User: The target is a MerR family transcriptional regulator from Pseudonocardiaceae, possibly just one domain of it.

Target sequence: MTYAIAQAAERSGLSIDTLRYYERIGLVEPPARDSGGRRSYTDEDLSWLEFLTKLRTTGMPIRMMREYAQLRMRGAGTNSRRRQILIDHRKDVLNRIAELQTCLEALNYKINLYDDMVQEASA

Starting minibinder: SYLRERAIEYLAFIKRKKKQYQKFIRDLYADIGNDDDEDETEEERESRVRSLRRRIKIYQRGVRMFDDMIAELRQIIREH

The predicted pose of the binder on its target:
């Protein structure tokens, strides 16, 4: 199954501009072209875009995403290096989760204090 | 008062969260001392330990935050 750029953007949750940017900076290989010369994305392309989105959303810097993508393009001989990049990223994600959990505790505390003040004023 | 009663409940809860964070910190220190992975290179170990120490610092800031909350709640209890 193949998809035009607008369909690929919709399915991946990315803008058309972001898809073009990812191609320009080497995060994705240039997609195949259809008989009309238009970009044609495969299901494999969409799966890759989905994975890149997960890396970006979890805070991986673009430079590291590019390194990962370049290694992927070289094939299975780079599996160990790609695995290590993801292991290192997982460590950063765990630290971010700890930070967000702590921030959430502060928010919950403040929200509860305000709720109690509002309820006392209503009594 | 209502505020006093709620502060007493929150104090107990925040003390439990503080203890939970202290356990996280102890477990992370134990992970730093763990040499069970014979395949880990020295570079990999250094990277792992740096990540664990960063997380310890995050939870330590959390413990200090909980201590500040405890002090605030104790003040509310005294005043109401």
């Amino acid at each position: 199954m193949t998809y035009a750029i607008a369909q690929a953007a919709e399915r991946s949750g990315l803008s058309i501009d972001t898809l073009r940017y990812y191609e320009r900076i080497g995060l994705v290989e240039p997609p195949a072209r259809d008989s009309g010369g238009r970009r044609s994305y495969t299901d494999e392309d969409l799966s890759w875009l989905e994975f890149l989105t997960k890396l970006r959303t979890t805070g991986m810097p673009i430079r590291m995403m590019r390194e990962y993508a370049q290694l992927r393009m070289r094939g299975a001989g780079t599996n160990s290096r790609r695995r290590q990049i993801l292991i290192d990223h997982r460590k950063d994600v765990l630290n971010r989760i700890a930070e967000l959990q702590t921030c959430l505790e502060a928010l919950n505390y403040k929200i509860n204090l305000y709720d109690d003040m509002v309820q006392e004023a209503s009594a | 008062s209502y505020l006093r009663e709620r502060a007493i409940e929150y104090l107990a809860f925040i003390k439990r969260k503080k203890k939970q964070y202290q356990k996280f910190i102890r477990d992370l220190y134990a992970d730093i001392g763990n040499d069970d992975d014979e395949d880990e290179t020295e570079e990999e170990r250094e990277s792992r330990v740096r990540s664990l120490r960063r997380r310890i610092k995050i939870y330590q800031r959390g413990v200090r935050m909980f201590d500040d909350m405890i002090a605030e709640l104790r003040q509310i209890i005294r005043e109401h």

How does this design sit on the target?

Reply: Its two helices lie along a helical stretch of the target. Every structure and outcome here reflects what a prediction model makes of the interface, with nothing measured in a lab. Residues mentioned with numbers up to 80 belong to the binder, and higher ones to the target.

On binder helix 1, Y2, L3, R6 and Y10 gather around target D116, K17 pairs with E105, and Y21 meets T102. Helix 2 runs from target K91 to Y109, setting I58, M65 and M69 against the stretch that includes A98 and A106.

User: The first trial makes R54→D and L73→I. R54 rests against target N95, and L73 against Y109. What happens?

Reply: The design is predicted to bind worse. I73 still meets Y109, but D54 hardly reaches N95. A short acid may be unwelcome near target D92 and E99. The starting design remains the parent sequence, which changes only when a trial improves on it.

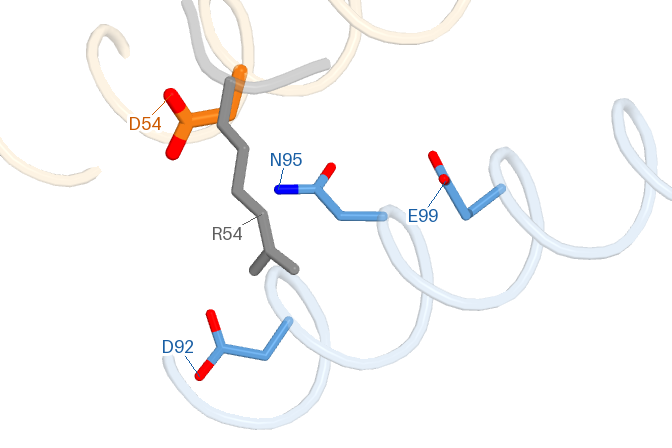
R54→D near target D92, N95 and E99, with the old side chain gray, the new one orange and target residues blue. Dashes in these pictures mark polar contacts in a single prediction; the description keeps to bonds found in a majority of the models.

User: What about S47→K with M65→R? S47 hydrogen-bonds to target K91, and M65 lies against T102 and A106.

Reply: That is a predicted loss. K47 forms a salt bridge with D88 instead, and R65 hydrogen-bonds to T102 while binder Y21 loses its own bond there. The new polar contacts probably fail to replace methionine's nonpolar packing.

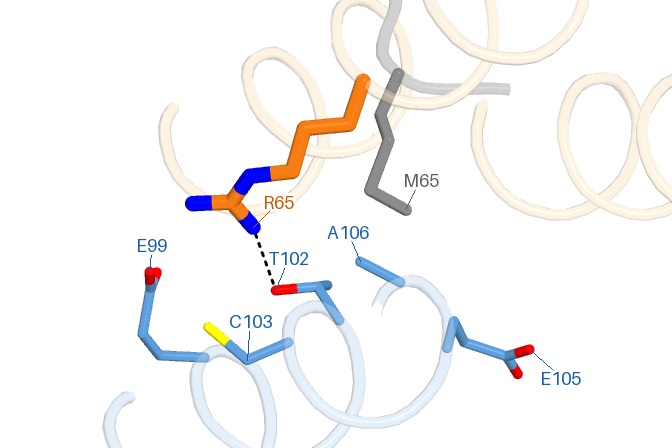
M65→R beside target T102 and A106.

User: R61 only grazes target E99, while L73 touches Y109. How do R61→M and L73→Y fare?

Reply: By the model, binding is less likely. M61 has no stable contact. Y73 touches Y109 and L113 and hydrogen-bonds to N112 and D116, but binder Y2 and R6 stop packing against D116. The larger ring may gain its contacts at helix 1's expense.

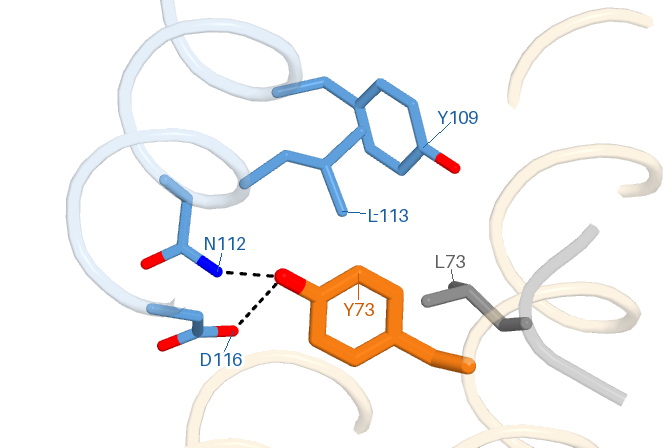
L73→Y among target Y109, N112, L113 and D116.

User: And R54→Q with I58→S? Both original residues touch target N95, and I58 also covers A98 and E99.

Reply: The predicted loss is large. Q54 hydrogen-bonds to N95, but binder S51 and R55 lose bonds to it, and S58 only skims the surface. Removing isoleucine's nonpolar bulk plausibly loosens this region, though neither substitution is tested alone.

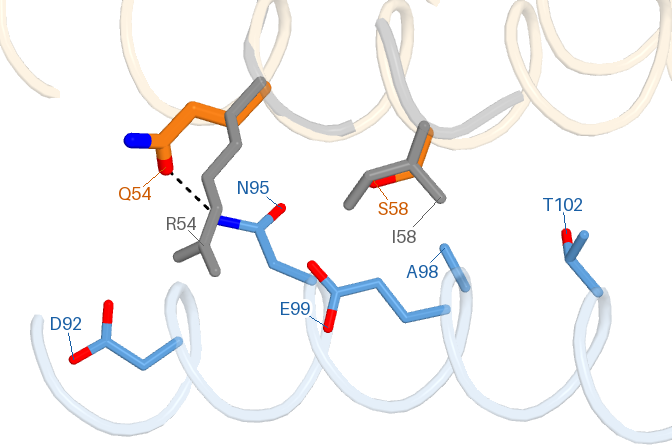
I58→S and R54→Q near target N95, A98 and E99.

User: Y59 sits on target A98, and M69 on A106 and Y109. What follows from Y59→R and M69→Q?

Reply: This variant is predicted to bind worse. R59 keeps A98 and adds a hydrogen bond to Q101, while Q69 keeps Y109 but leaves A106. An amide may suit that alanine's methyl group less well than methionine does.

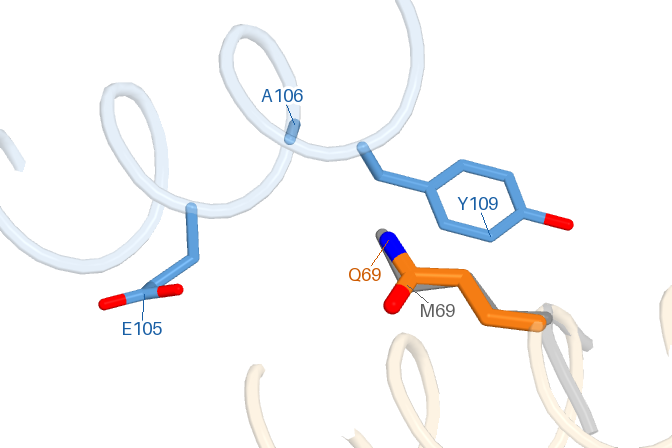
M69→Q beside target E105, A106 and Y109.

User: Consider Y10→A and I58→V. Y10 touches target N112 and L113, hydrogen-bonding to D116 and the N112 backbone. I58 spans N95, A98 and E99.

Reply: Predicted binding is about level, so the parent sequence stays. A10 loses tyrosine's contacts, which surprisingly appear dispensable. V58 still covers A98 and E99, suggesting that a smaller branched hydrophobe can do what serine could not.

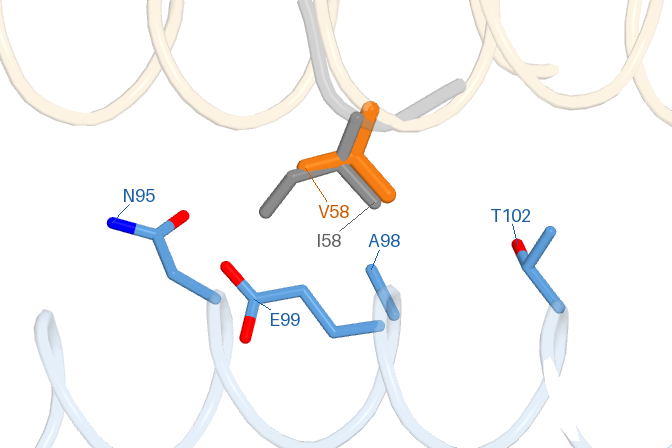
I58→V facing target N95, A98, E99 and T102.

User: What of F13→Y and S51→A? F13 brushes target E105. S51 touches K91 and hydrogen-bonds to N95 through both backbone and side chain.

Reply: Together they give a predicted gain, and both enter the parent sequence. Y13 hydrogen-bonds to E105, while A51 keeps the K91 contact and the backbone bond. Elsewhere, binder L3 reaches M117, S47 bonds to D88, and I76 meets L113. Tyrosine's hydroxyl may help by giving the carboxylate a partner, but this trial cannot divide the credit.

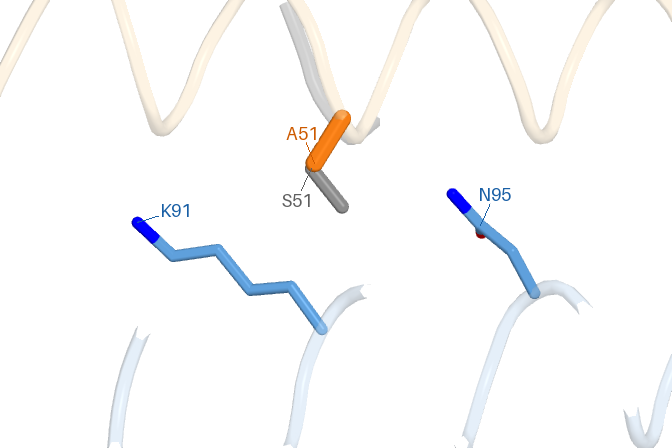
S51→A beside target K91 and N95.

User: R48 scarcely reaches target K91, and E72 both leans on Y109 and hydrogen-bonds to it. How do R48→H and E72→S compare?

Reply: The model makes binding less likely. H48 settles against K91, but S72 nearly loses Y109, and binder Y2 lets go of D116. Serine is probably too short to stand in for glutamate.

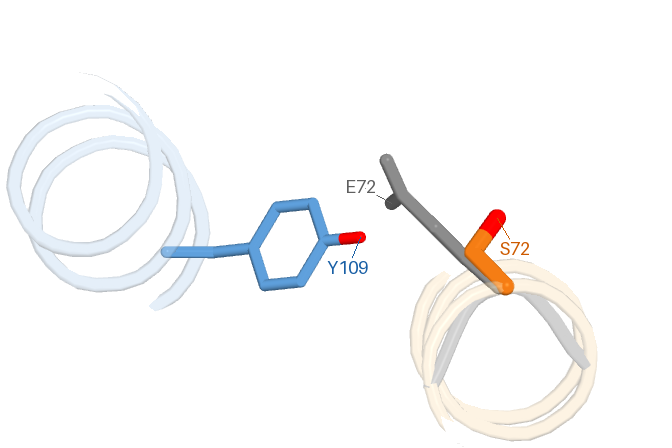
E72→S near target Y109, with the old binder laid onto the new pose.

User: Suppose Y13→Q comes with E72→M, changing the residues that hydrogen-bond to target E105 and Y109, respectively.

Reply: The design is predicted to bind far worse. The model cannot place it with confidence, so there are no reliable new contacts to interpret. Disrupting both hydrogen bonds is one possible cause.

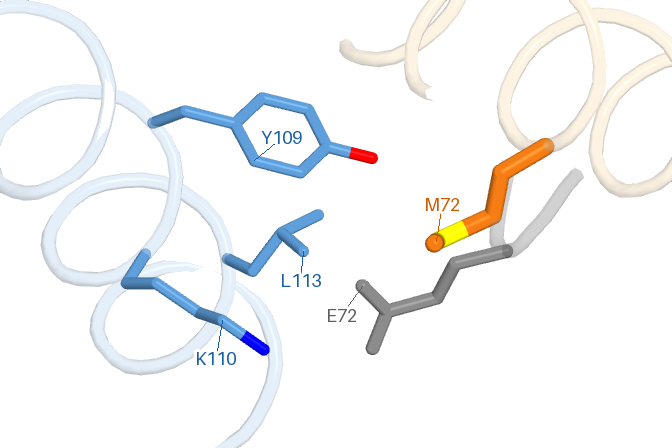
E72→M with target Y109, K110 and L113.

User: What do Y2→L and M69→G do? Y2 bonds to target D116 and lies against it and Q119, while M69 covers A106 and Y109.

Reply: They bring a large predicted loss. L2 only grazes Q119, G69 only grazes Y109, and binder L3 and Y10 slip off M117 and L113. Packing thins at both sites, and glycine may also destabilize helix 2.

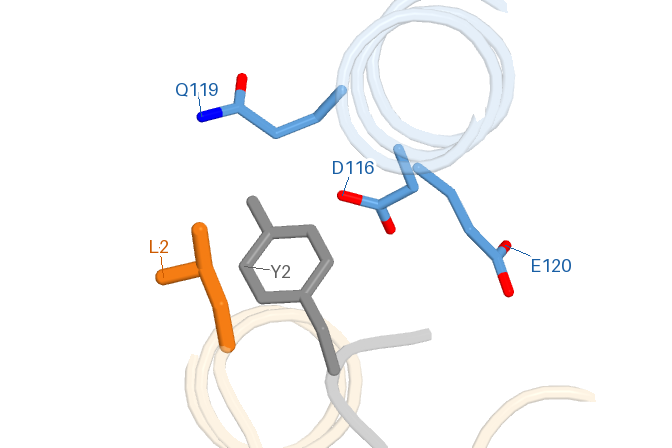
Y2→L beside target D116, Q119 and E120.

User: And Y2→F with L28→A? Y2 has those same contacts with target D116 and Q119, and L28 has no lasting contact.

Reply: This design is predicted to bind better and becomes the parent sequence. F2 gives up the hydrogen bond but lies against D116, Q119 and E120, so the ring seems sufficient. Binder R55 shifts its packing from L94 to A98. A28 stays off the target, so any contribution from it is presumably indirect.

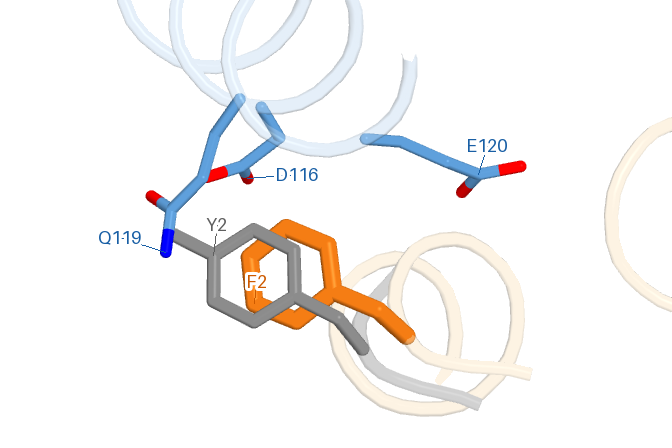
Y2→F beside target D116, Q119 and E120.

User: E43 has no regular partner on the target, whereas E72 holds Y109. What comes of E43→Q and E72→A?

Reply: Binding becomes far less likely, by the model. Q43 remains unengaged, A72 hardly touches Y109, and binder L3 and I76 lose M117 and L113. Serine, methionine and alanine at 72 all accompany losses, suggesting that glutamate's reach and hydrogen bond both matter, although each comes with another substitution.

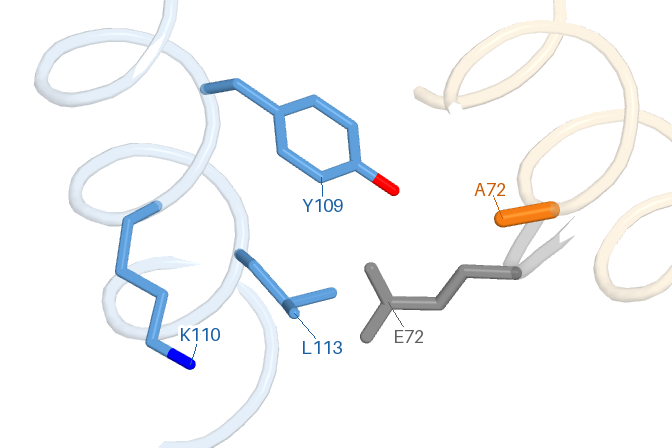
E72→A with target Y109, K110 and L113.

User: What if F2→Y and A51→S restore two starting residues? F2 touches target D116, Q119 and E120, and A51 meets K91 and N95.

Reply: The prediction is essentially unchanged, and the parent sequence keeps F2 and A51. The hydroxyls restore bonds to D116 and N95, while Y2 leaves E120. This variant differs from the start only by Y13 and A28, so that pair appears sufficient for the earlier predicted gains.

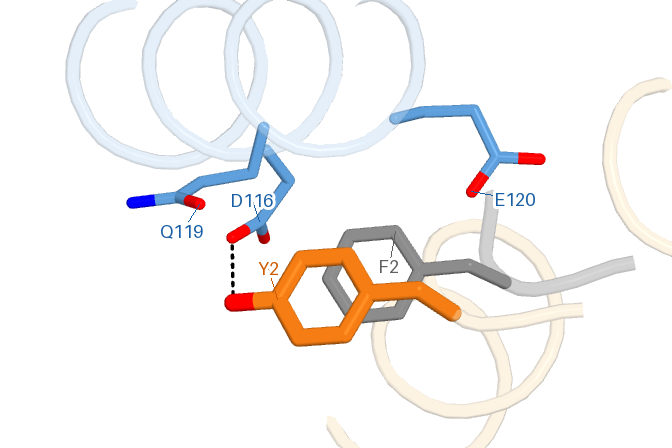
F2→Y beside target D116, Q119 and E120.

User: How about L3→A and M69→D? L3 nestles against target D116, M117 and E120, and M69 against A106 and Y109.

Reply: The result is a large predicted loss, with no dependable placement of the binder. Alanine likely removes useful bulk, and aspartate would bring charge to a largely nonpolar patch. Glutamine and glycine at 69 also accompany losses, consistent with a need for a long hydrophobic side chain.

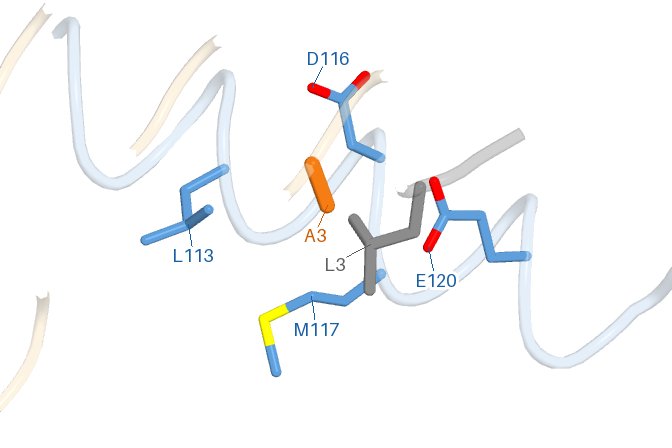
L3→A among target L113, D116, M117 and E120.

User: R55 bonds to target N95 and lies along N95 and A98, and M65 covers T102 and A106. What happens with R55→H and M65→K?

Reply: This variant is predicted to bind much worse. H55 keeps the hydrogen bond without the packing, and K65 merely brushes T102 and C103. Lost packing is the likely cause, and as with arginine, a charge at 65 seems poorly suited.

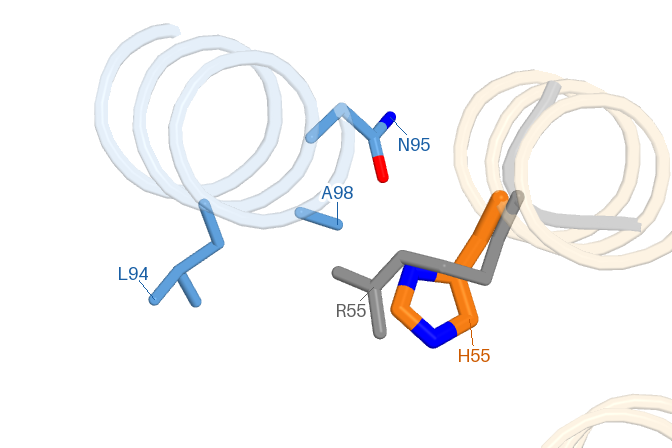
R55→H near target L94, N95 and A98.

User: Take Y21→Q and H80→K. Y21 presses against target T102 and hydrogen-bonds to it, while H80, at the binder's tail, has no stable contact.

Reply: A large predicted loss follows. Q21 still bonds to T102 but lacks the ring's packing, binder I58 loses A98, and K80 just grazes E120. The hydrogen bond alone appears insufficient at 21.

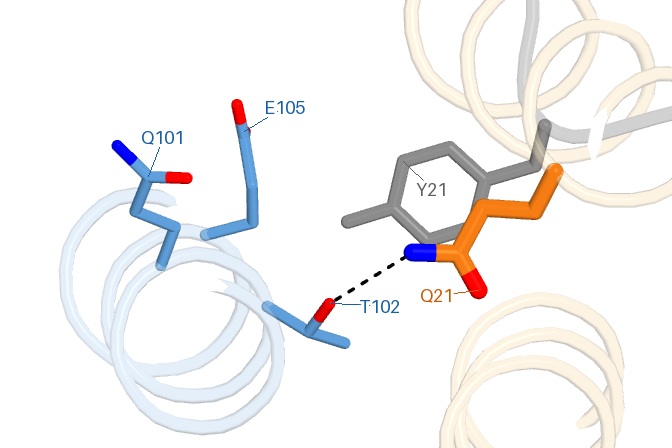
Y21→Q beside target Q101, T102 and E105.

User: What if H80→K, at that free tail, comes with E44→K instead? E44 rests on target Q84.

Reply: Predicted binding hardly moves, and neither substitution is kept. K44 still touches Q84 despite the reversed charge, and K80 again grazes E120. Since K80 is tolerated here, Y21→Q is the likelier cause of the previous loss.

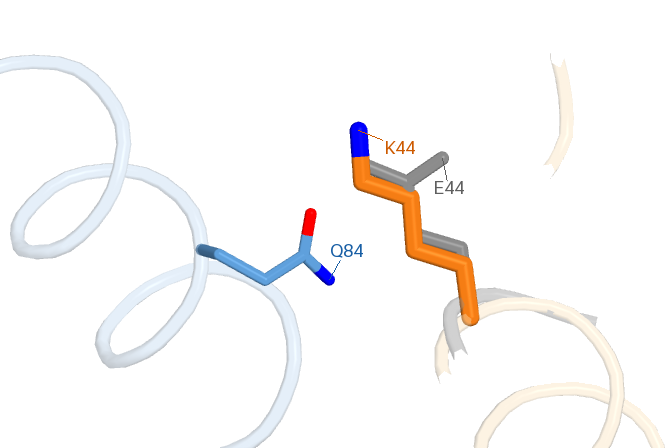
E44→K beside target Q84.

User: In the parent sequence, K17 forms a salt bridge with target E105, and R61 now forms one with E99. What about K17→G and R61→Y?

Reply: By the model, the design is much less likely to bind. G17 loses contact, Y61 lies on T102 instead, and binder Y13 loses its bond to E105. Losing both charge pairs probably hurts, and glycine may also weaken helix 1.

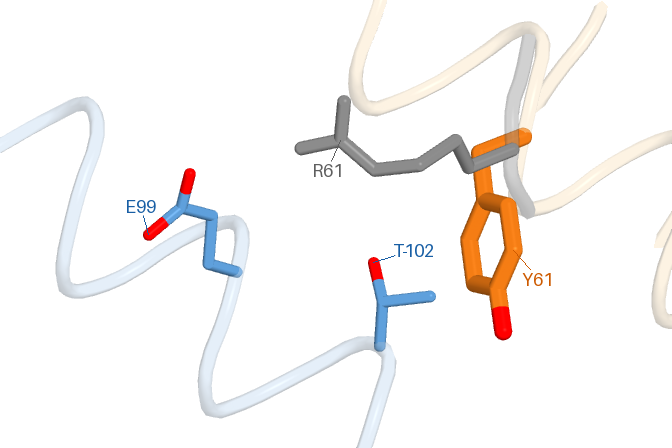
R61→Y near target E99 and T102.

User: How do Y10→H and Y29→R fare? Y10 contacts target N112, L113 and D116, and Y29 has no consistent partner there.

Reply: They are predicted to bind about as well as the parent sequence, which stays. H10 keeps N112 packing and the D116 bond but leaves L113, and R29 stays off the target. Like alanine earlier, histidine suggests that position 10 is permissive.

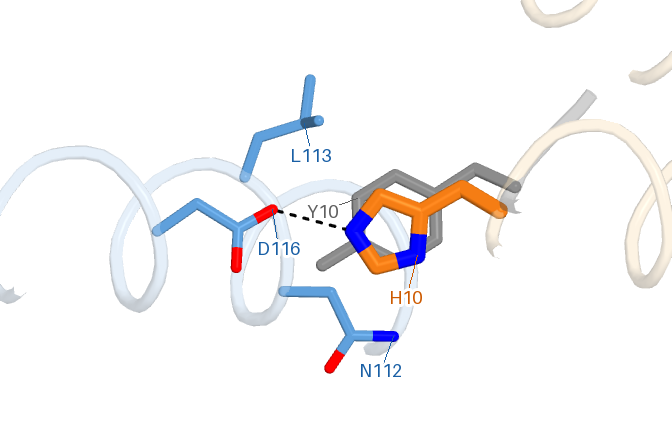
Y10→H among target N112, L113 and D116.

User: Which design is best overall?

Reply: The one carrying Y2→F, F13→Y, L28→A and S51→A. It is predicted to bind far better than the start, with a confidently modelled interface.

Final sequence: SFLRERAIEYLAYIKRKKKQYQKFIRDAYADIGNDDDEDETEEERESRVRALRRRIKIYQRGVRMFDDMIAELRQIIREH

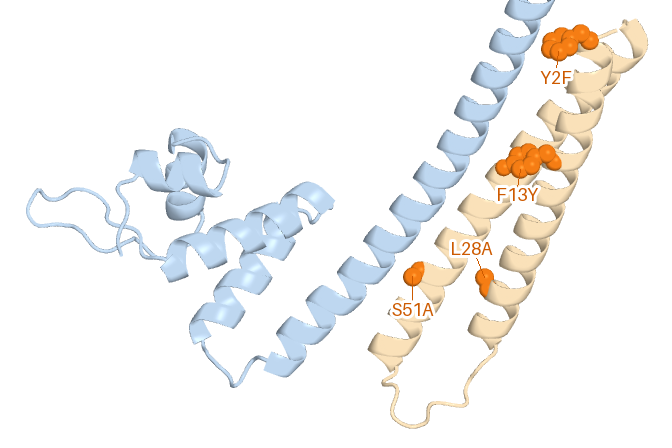
The final complex, with the target pale blue, the binder pale orange and side chains that differ from the start as orange spheres.

User: What does this target want from a binder?

Reply: The predictions favor nonpolar packing along its helical face: a branched hydrophobe at binder 58 over target A98, methionines at 65 and 69 around A106, and tyrosine at 21 against T102. Near target D116 and E120, they favor an aromatic ring at 2 and leucine at 3. Polar partners flank this packing, with binder Y13 and K17 at E105, R61 at E99, and E72 at Y109. Alanine at 28 accompanies a gain that its contacts do not explain, while positions 10, 44, 51 and 80 appear tolerant.

Because the substitutions come in pairs, these preferences are inferences. The predictions argue against polar or charged replacements at 58, 65 and 69, glycine in the contacting helices, shortening E72, and giving up established packing for an extra hydrogen bond.